A binder for this site on the UrcA family protein from an unclassified Phenylobacterium has to cover a hydrophobic patch of valines and isoleucine while accommodating a positively charged lysine and arginine, spread across strands and loops.

Target sequence: MRLAAALATGLMLSMFTAGSASAMEPVVAKLRAATEKKVKFVAAGTIFQSEGTQCVAAVPNYRTITLEACRQLSRRFGAIDSLGDARRSLSSEKLATCNGSRA

Starting design, an 81-residue helical minibinder: SLRGQIEAIERYLRELDAIEVDLLQQIIPVQNALEADPGGELAAARRARIAELYEEYFEYTRPYTAWLIRKERLEAELAAQ

A model of the two together, with the target as the first chain:
């Protein structure tokens, strides 16, 4: 199953996007290092499902594309190559800060 | 004071964070169970439980954003003093 949010439920996606004033697009974090197994992880008030080089948040919030989310994901999965949705992403400055804070 | 109000909002947001994390952590095992047996007899109940938990989560998330915006406005006002 892809996720109740992403796949099983065009219905659930519709319900969740209708739960806010604007359509809520999935947020994707791209990982530098692949994860071997499907893992669910909470970061910045958001469930990410991580598999391969991607973590997908089907039900994001205002904190999902933030330095804090990036740091929490990075602690679990290593360096983050990008974090965003189809319209916007974490700035390169914040990405560098997120990845550099490991030093 | 402005600083005092900002600090009170910060404390409140930390409490909301804890509740939000708890709700999301309740969703994960139900999602995992649904994924393992998506055509089983419990699938509809599991989908309903997930939807119920997300509805509660949205109730907490909605006020969080409003308070965060309010905090940001107070911080800007404080910086202008």
């Amino acid at each position: 199953m892809r996720l109740a949010a992403a796949l099983a439920t065009g219905l659930m996606l519709s319900m969740f996007t209708a739960g806010s004033a604007s359509a809520m697009e999935p947020v994707v974090a791209k990982l530098r290092a692949a994860t071997e197994k499907k893992v669910k992880f909470v970061a910045a008030g958001t469930i990410f499902q991580s598999e391969g080089t991607q973590c997908v948040a089907a039900v994001p919030n205002y904190r999902t594309i933030t330095l804090e989310a990036c740091r929490q994901l990075s602690r679990r999965f290593g360096a983050i190559d990008s974090l965003g949705d189809a319209r916007r992403s974490l700035s390169s400055e914040k990405l560098a800060t997120c990845n550099g804070s490991r030093a | 004071s402005l600083r005092g109000q900002i600090e009170a909002i910060e404390r409140y947001l930390r409490e909301l964070d804890a509740i939000e994390v708890d709700l999301l952590q309740q969703i994960i095992p139900v999602q995992n169970a649904l994924e393992a047996d998506p055509g089983g007899e419990l699938a509809a109940a599991r989908r309903a439980r997930i939807a119920e938990l997300y509805e509660e989560y949205f109730e907490y998330t909605r006020p969080y954003t409003a308070w965060l915006i309010r905090k940001e406005r107070l911080e800007a006002e404080l910086a202008a003093q």

All structures and binding effects here come from computation, not measurement.

On the binder's first helix, Leu24 rests against target Val42, Gly45 and Ile47, with binder Ile27 and Ile28 also covering Ile47. Binder Asp17 and Glu20 form salt bridges with target Arg63, while Ile28, Gln31, Asn32 and Glu35 surround target Lys40. On the second helix, Tyr54 and Phe58 lean on target Val59, and Tyr57 hydrogen-bonds to the target's Asn61 and Gly45 backbone. Each round modifies the running best, initially this design.

Carrying Y54F, the round 1 binder is predicted to be far weaker than the running best. Phenylalanine keeps the ring that meets target Val59 and loses only the hydroxyl, yet the binder can no longer be placed reliably. The hydroxyl seems to matter, though the Val59 contact doesn't explain why.

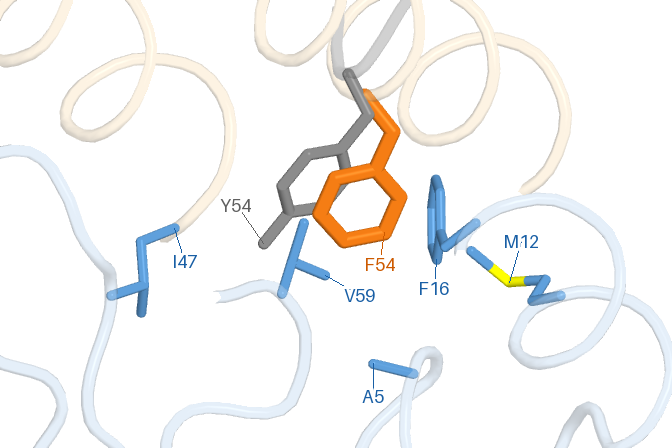
Y54F near target Ile47 and Val59, with the old side chain gray, the new one orange and target residues blue. Throughout, dashed lines are the polar contacts of just the one model drawn; the description keeps to bonds found in a majority of the models.

For E20M/L24Q/A51V in round 2, the affinity prediction is a steep decline, with no dependable complex. Methionine cannot keep the salt bridge to target Arg63, and glutamine brings a polar amide to the hydrophobic patch. Either could hurt, and the change at binder Ala51, which has no regular target partner, cannot be excluded.

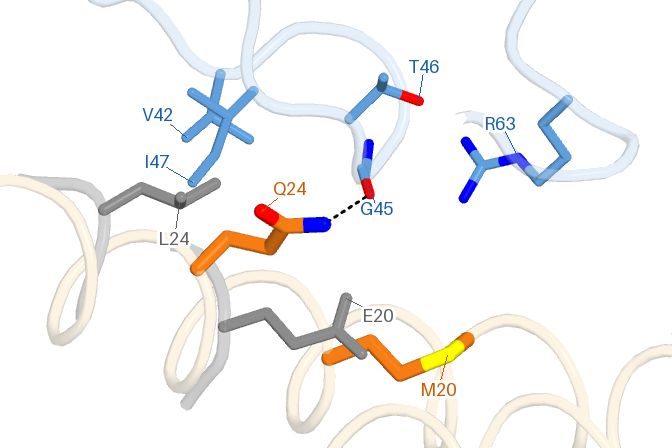
L24Q and E20M with target Val42, Gly45, Ile47 and Arg63.

Following V21L/N32T/Y54W in round 3, modelled binding is greatly reduced and the binder's placement becomes uncertain. Binder Val21 has no lasting contact to lose. Threonine may not reach target Lys40 as asparagine does, and tryptophan may fit poorly against target Val59, but these effects aren't separated.

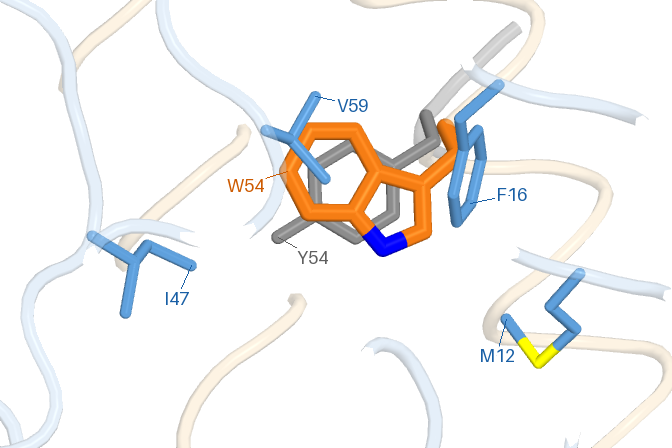
Y54W beside target Ile47 and Val59.

With L24S/E35A/Y54H, round 4 probably gives a much weaker binder. Serine offers the hydrophobic patch little surface, alanine removes the charge paired with target Lys40, and histidine presents a smaller, more polar ring to target Val59. No trustworthy structure emerges to show which matters most.

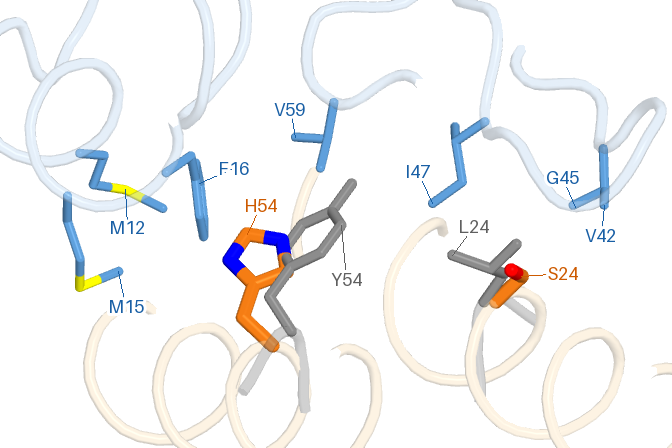
L24S and Y54H with target Val42, Ile47 and Val59.

The affinity forecast for round 5, Q25M/A51E/Y54F, is a large drop, and the binding mode is unresolved. Binder Gln25 only grazes target Val42, and Ala51 has no steady partner. Y54F alone gives a similar result, so little can be learned about its companions.

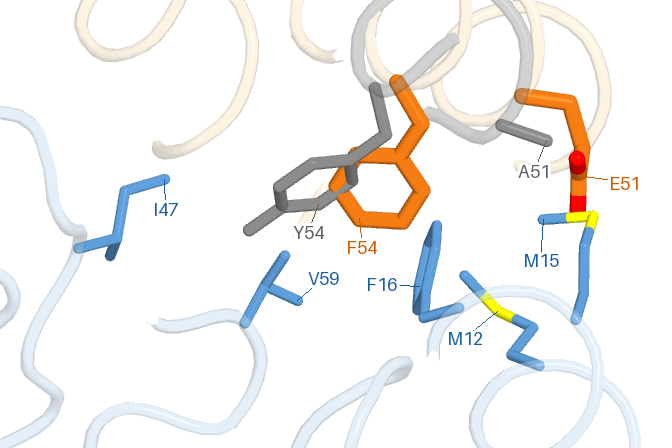
Y54F and A51E near target Met12, Phe16 and Val59.

After L24V/Y57T/F58V in round 6, computed binding falls sharply, leaving no convincing arrangement. All three side chains shrink, plausibly costing the packing on target Ile47 and Val59 and the hydrogen bonds to target Gly45 and Asn61. The replacements are also beta-branched, which generally suits helices poorly.

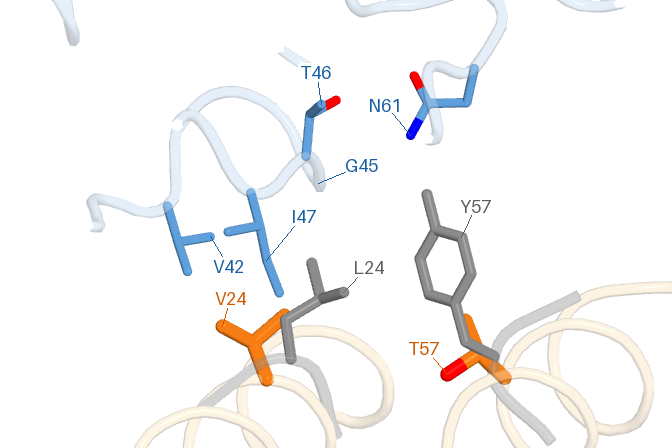
L24V and Y57T with target Val42, Gly45, Ile47 and Asn61.

Carrying T65D in round 7, the binder is expected to be far weaker. Binder Thr65 merely brushes target Tyr62, yet the variant has no reliable placement. Perhaps a carboxylate is costly to shield from water beside that ring, where threonine can offer a methyl group.

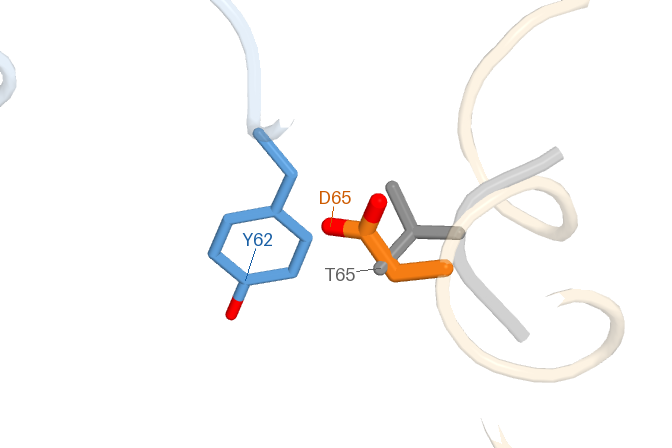
T65D next to target Tyr62.

Round 8 tries L24N/Q31E/Y54R, and predicted affinity declines heavily. Glutamate could in principle pair with target Lys40, which binder Gln31 lies against. However, asparagine and arginine bring polar groups to the target's Val42, Ile47 and Val59, a likely mismatch, and no credible complex results.

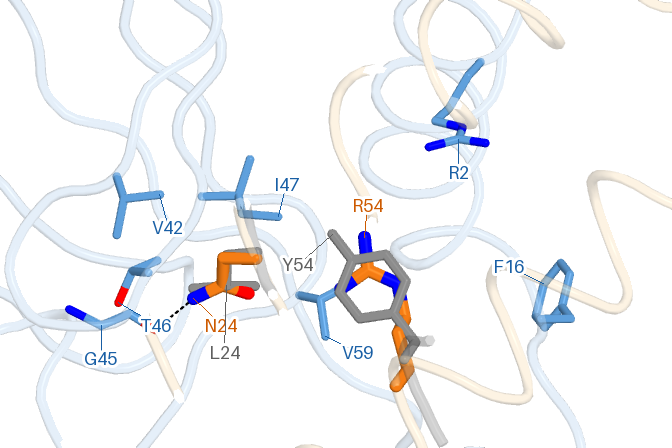
L24N and Y54R with target Val42, Ile47 and Val59.

Following R73S in round 9, modelled binding is greatly enhanced, and this becomes the running best. Neither arginine nor serine at this second-helix position holds a steady target contact, but the binder shifts on the target. Removing a long cationic side chain may ease the approach to a positively charged site, although direct contacts don't explain the gain.

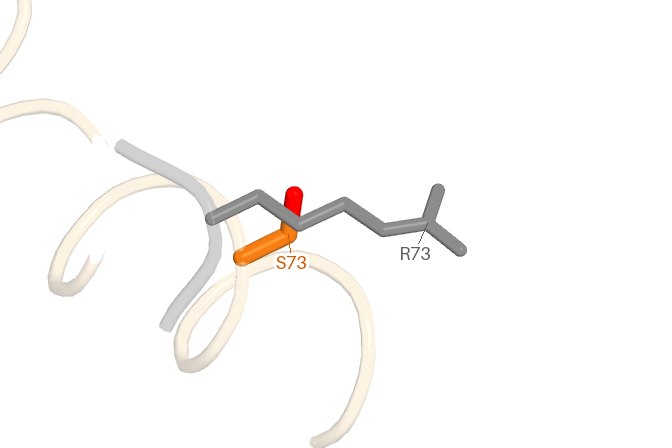
R73S on the binder, with no target residue close enough to draw.

With Q25N/N32D/A44E added in round 10, the binder is probably about as strong as the running best. Binder Asp32 turns a hydrogen bond with target Lys40 into a salt bridge, and binder Ile28 picks up target Phe41. Position 25 still skims target Val42, and position 44 stays unengaged. The new charge pair may add little because binder Glu35 already serves that lysine. These substitutions are not kept.

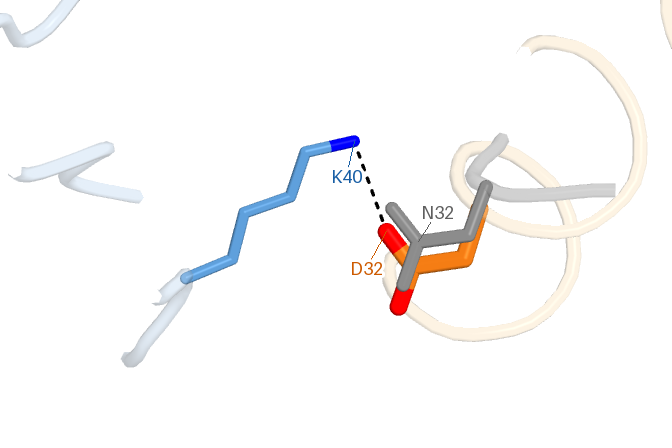
N32D with target Lys40.

The affinity estimate for E55R in round 11 shows no real departure from the running best. The binder repositions, but neither side chain at this second-helix site consistently engages the target. The design with R73S alone goes forward.

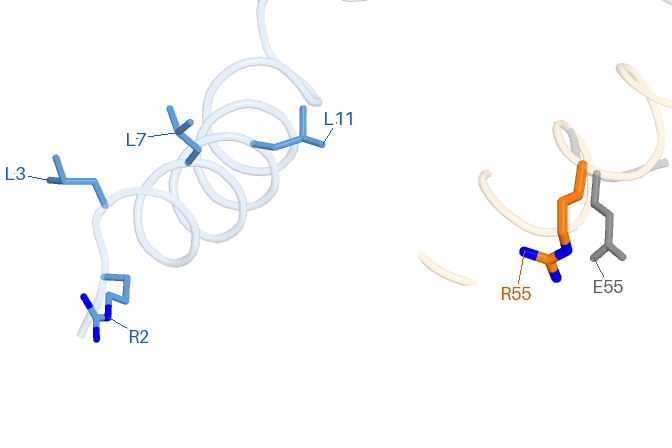
E55R near target Arg2, Leu3, Leu7 and Leu11.

After Q25V/R47L/T65Q in round 12, predicted binding is much reduced and the docking is uncertain. In the running best, binder Thr65 now nestles against target Tyr62, whereas Gln25 and Arg47 make little or no target contact. Given T65D, losing threonine's compact fit is a reasonable suspect, though it isn't isolated here.

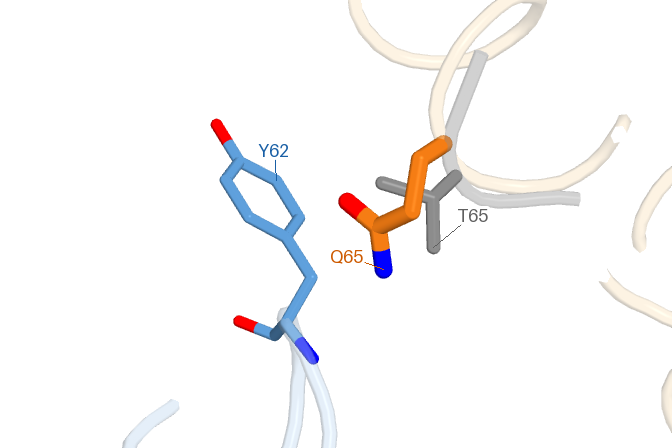
T65Q beside target Tyr62.

Bearing Y54W, the round 13 binder is likely to be far weaker, with no well-defined complex predicted. This time tryptophan is the only change. Since phenylalanine also fares badly, an aromatic ring facing target Val59 is apparently not enough, and tyrosine's shape and hydroxyl may both count.

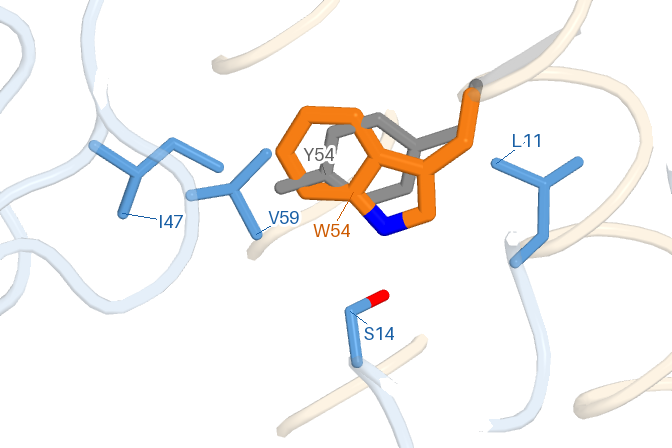
Y54W with target Leu11, Ser14, Ile47 and Val59.

For E55R/E59R/T61D in round 14, computed affinity improves, and all three substitutions join the running best. Binder Thr61 has no stable partner, but Asp61 forms a salt bridge with target Arg63. That arginine also gains packing from binder Leu68 and loses a hydrogen bond from binder Tyr64. Positions 55 and 59 lack steady contacts before and after, and E55R alone changes little, so the new bridge is the likeliest explanation, though T61D is never tested alone.

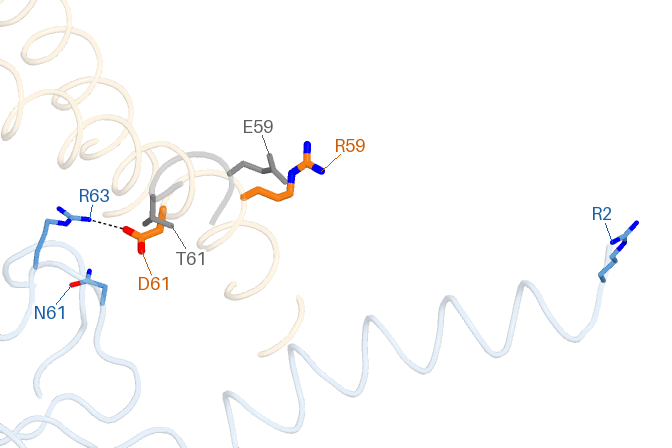
T61D and E59R with target Arg2, Asn61 and Arg63.

Following L24F/F58I/Y64K in round 15, expected binding drops steeply, and the binder's position is unclear. Phenylalanine may crowd the spot where leucine meets target Val42, Gly45, Thr46 and Ile47. Isoleucine removes a ring from target Val59, and lysine puts a like charge where tyrosine lies against target Arg63. Any of these could contribute.

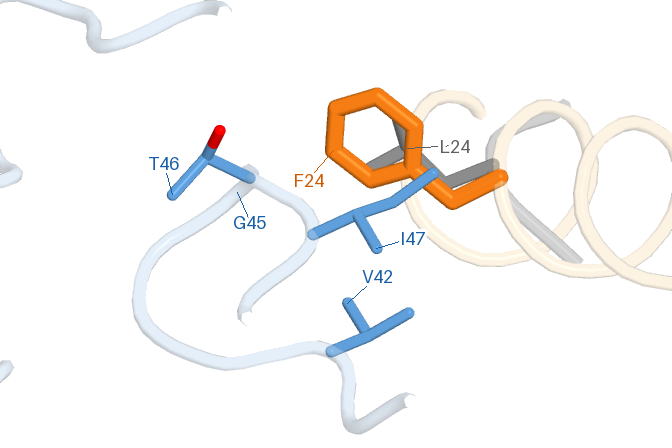
L24F among target Val42, Gly45, Thr46 and Ile47.

Carrying V21R/Q25D/I69L in round 16, the binder is predicted to be essentially no different. Binder Arg21 makes fuller contact with target Val42 than valine does, Asp25 remains marginal there, and Leu69 preserves the packing on target Tyr62. Binder Ile28 gains target Phe41 while binder Leu68 loses target Arg63, so the changes may cancel. They are not retained.

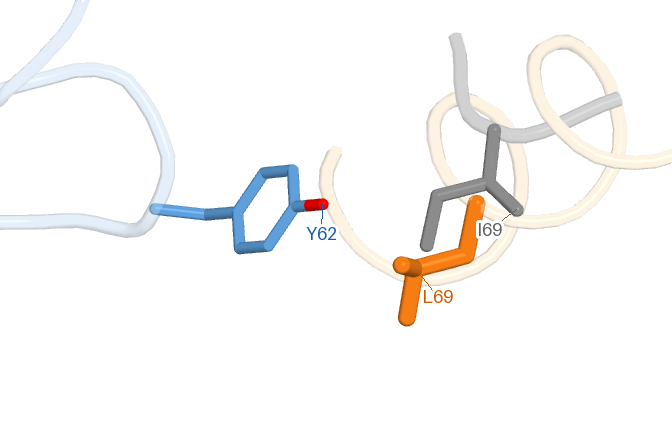
I69L against target Tyr62.

The overall best is the round 14 design, carrying E55R/E59R/T61D/R73S, with a confidently modelled interface and far better predicted binding than the start.

Final sequence: SLRGQIEAIERYLRELDAIEVDLLQQIIPVQNALEADPGGELAAARRARIAELYREYFRYDRPYTAWLIRKESLEAELAAQ

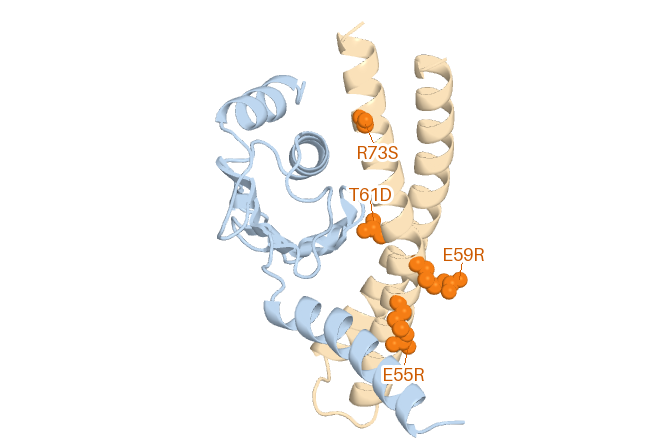
The whole final complex, with the target pale blue, the binder pale orange and side chains that differ from the start as orange spheres.

The predictions favor an aliphatic center, with binder Leu24, Ile27 and Ile28 over the target's Val42 and Ile47 patch, flanked by acidic and polar groups. Binder Asp17, Glu20 and Asp61 pair with target Arg63, while binder Gln31, Asn32 and Glu35 hold target Lys40. On the second helix, they favor tyrosine specifically at 54, alongside Phe58, against target Val59, and Tyr57 supplies hydrogen bonds to target Gly45 and Asn61. Binder Thr65, Leu68, Ile69 and Glu72 gather around target Tyr62, and binder Tyr64 and Leu68 cover target Arg63. Serine is preferred to arginine at binder position 73, despite making no steady contact.

The clearest things to avoid in the binder are phenylalanine or tryptophan at 54 and aspartate at 65. Replacing Leu24 also looks risky, though it only ever changes alongside other interface residues. Extra contacts near target Lys40 or Val42 bring no predicted gain in the combinations tried.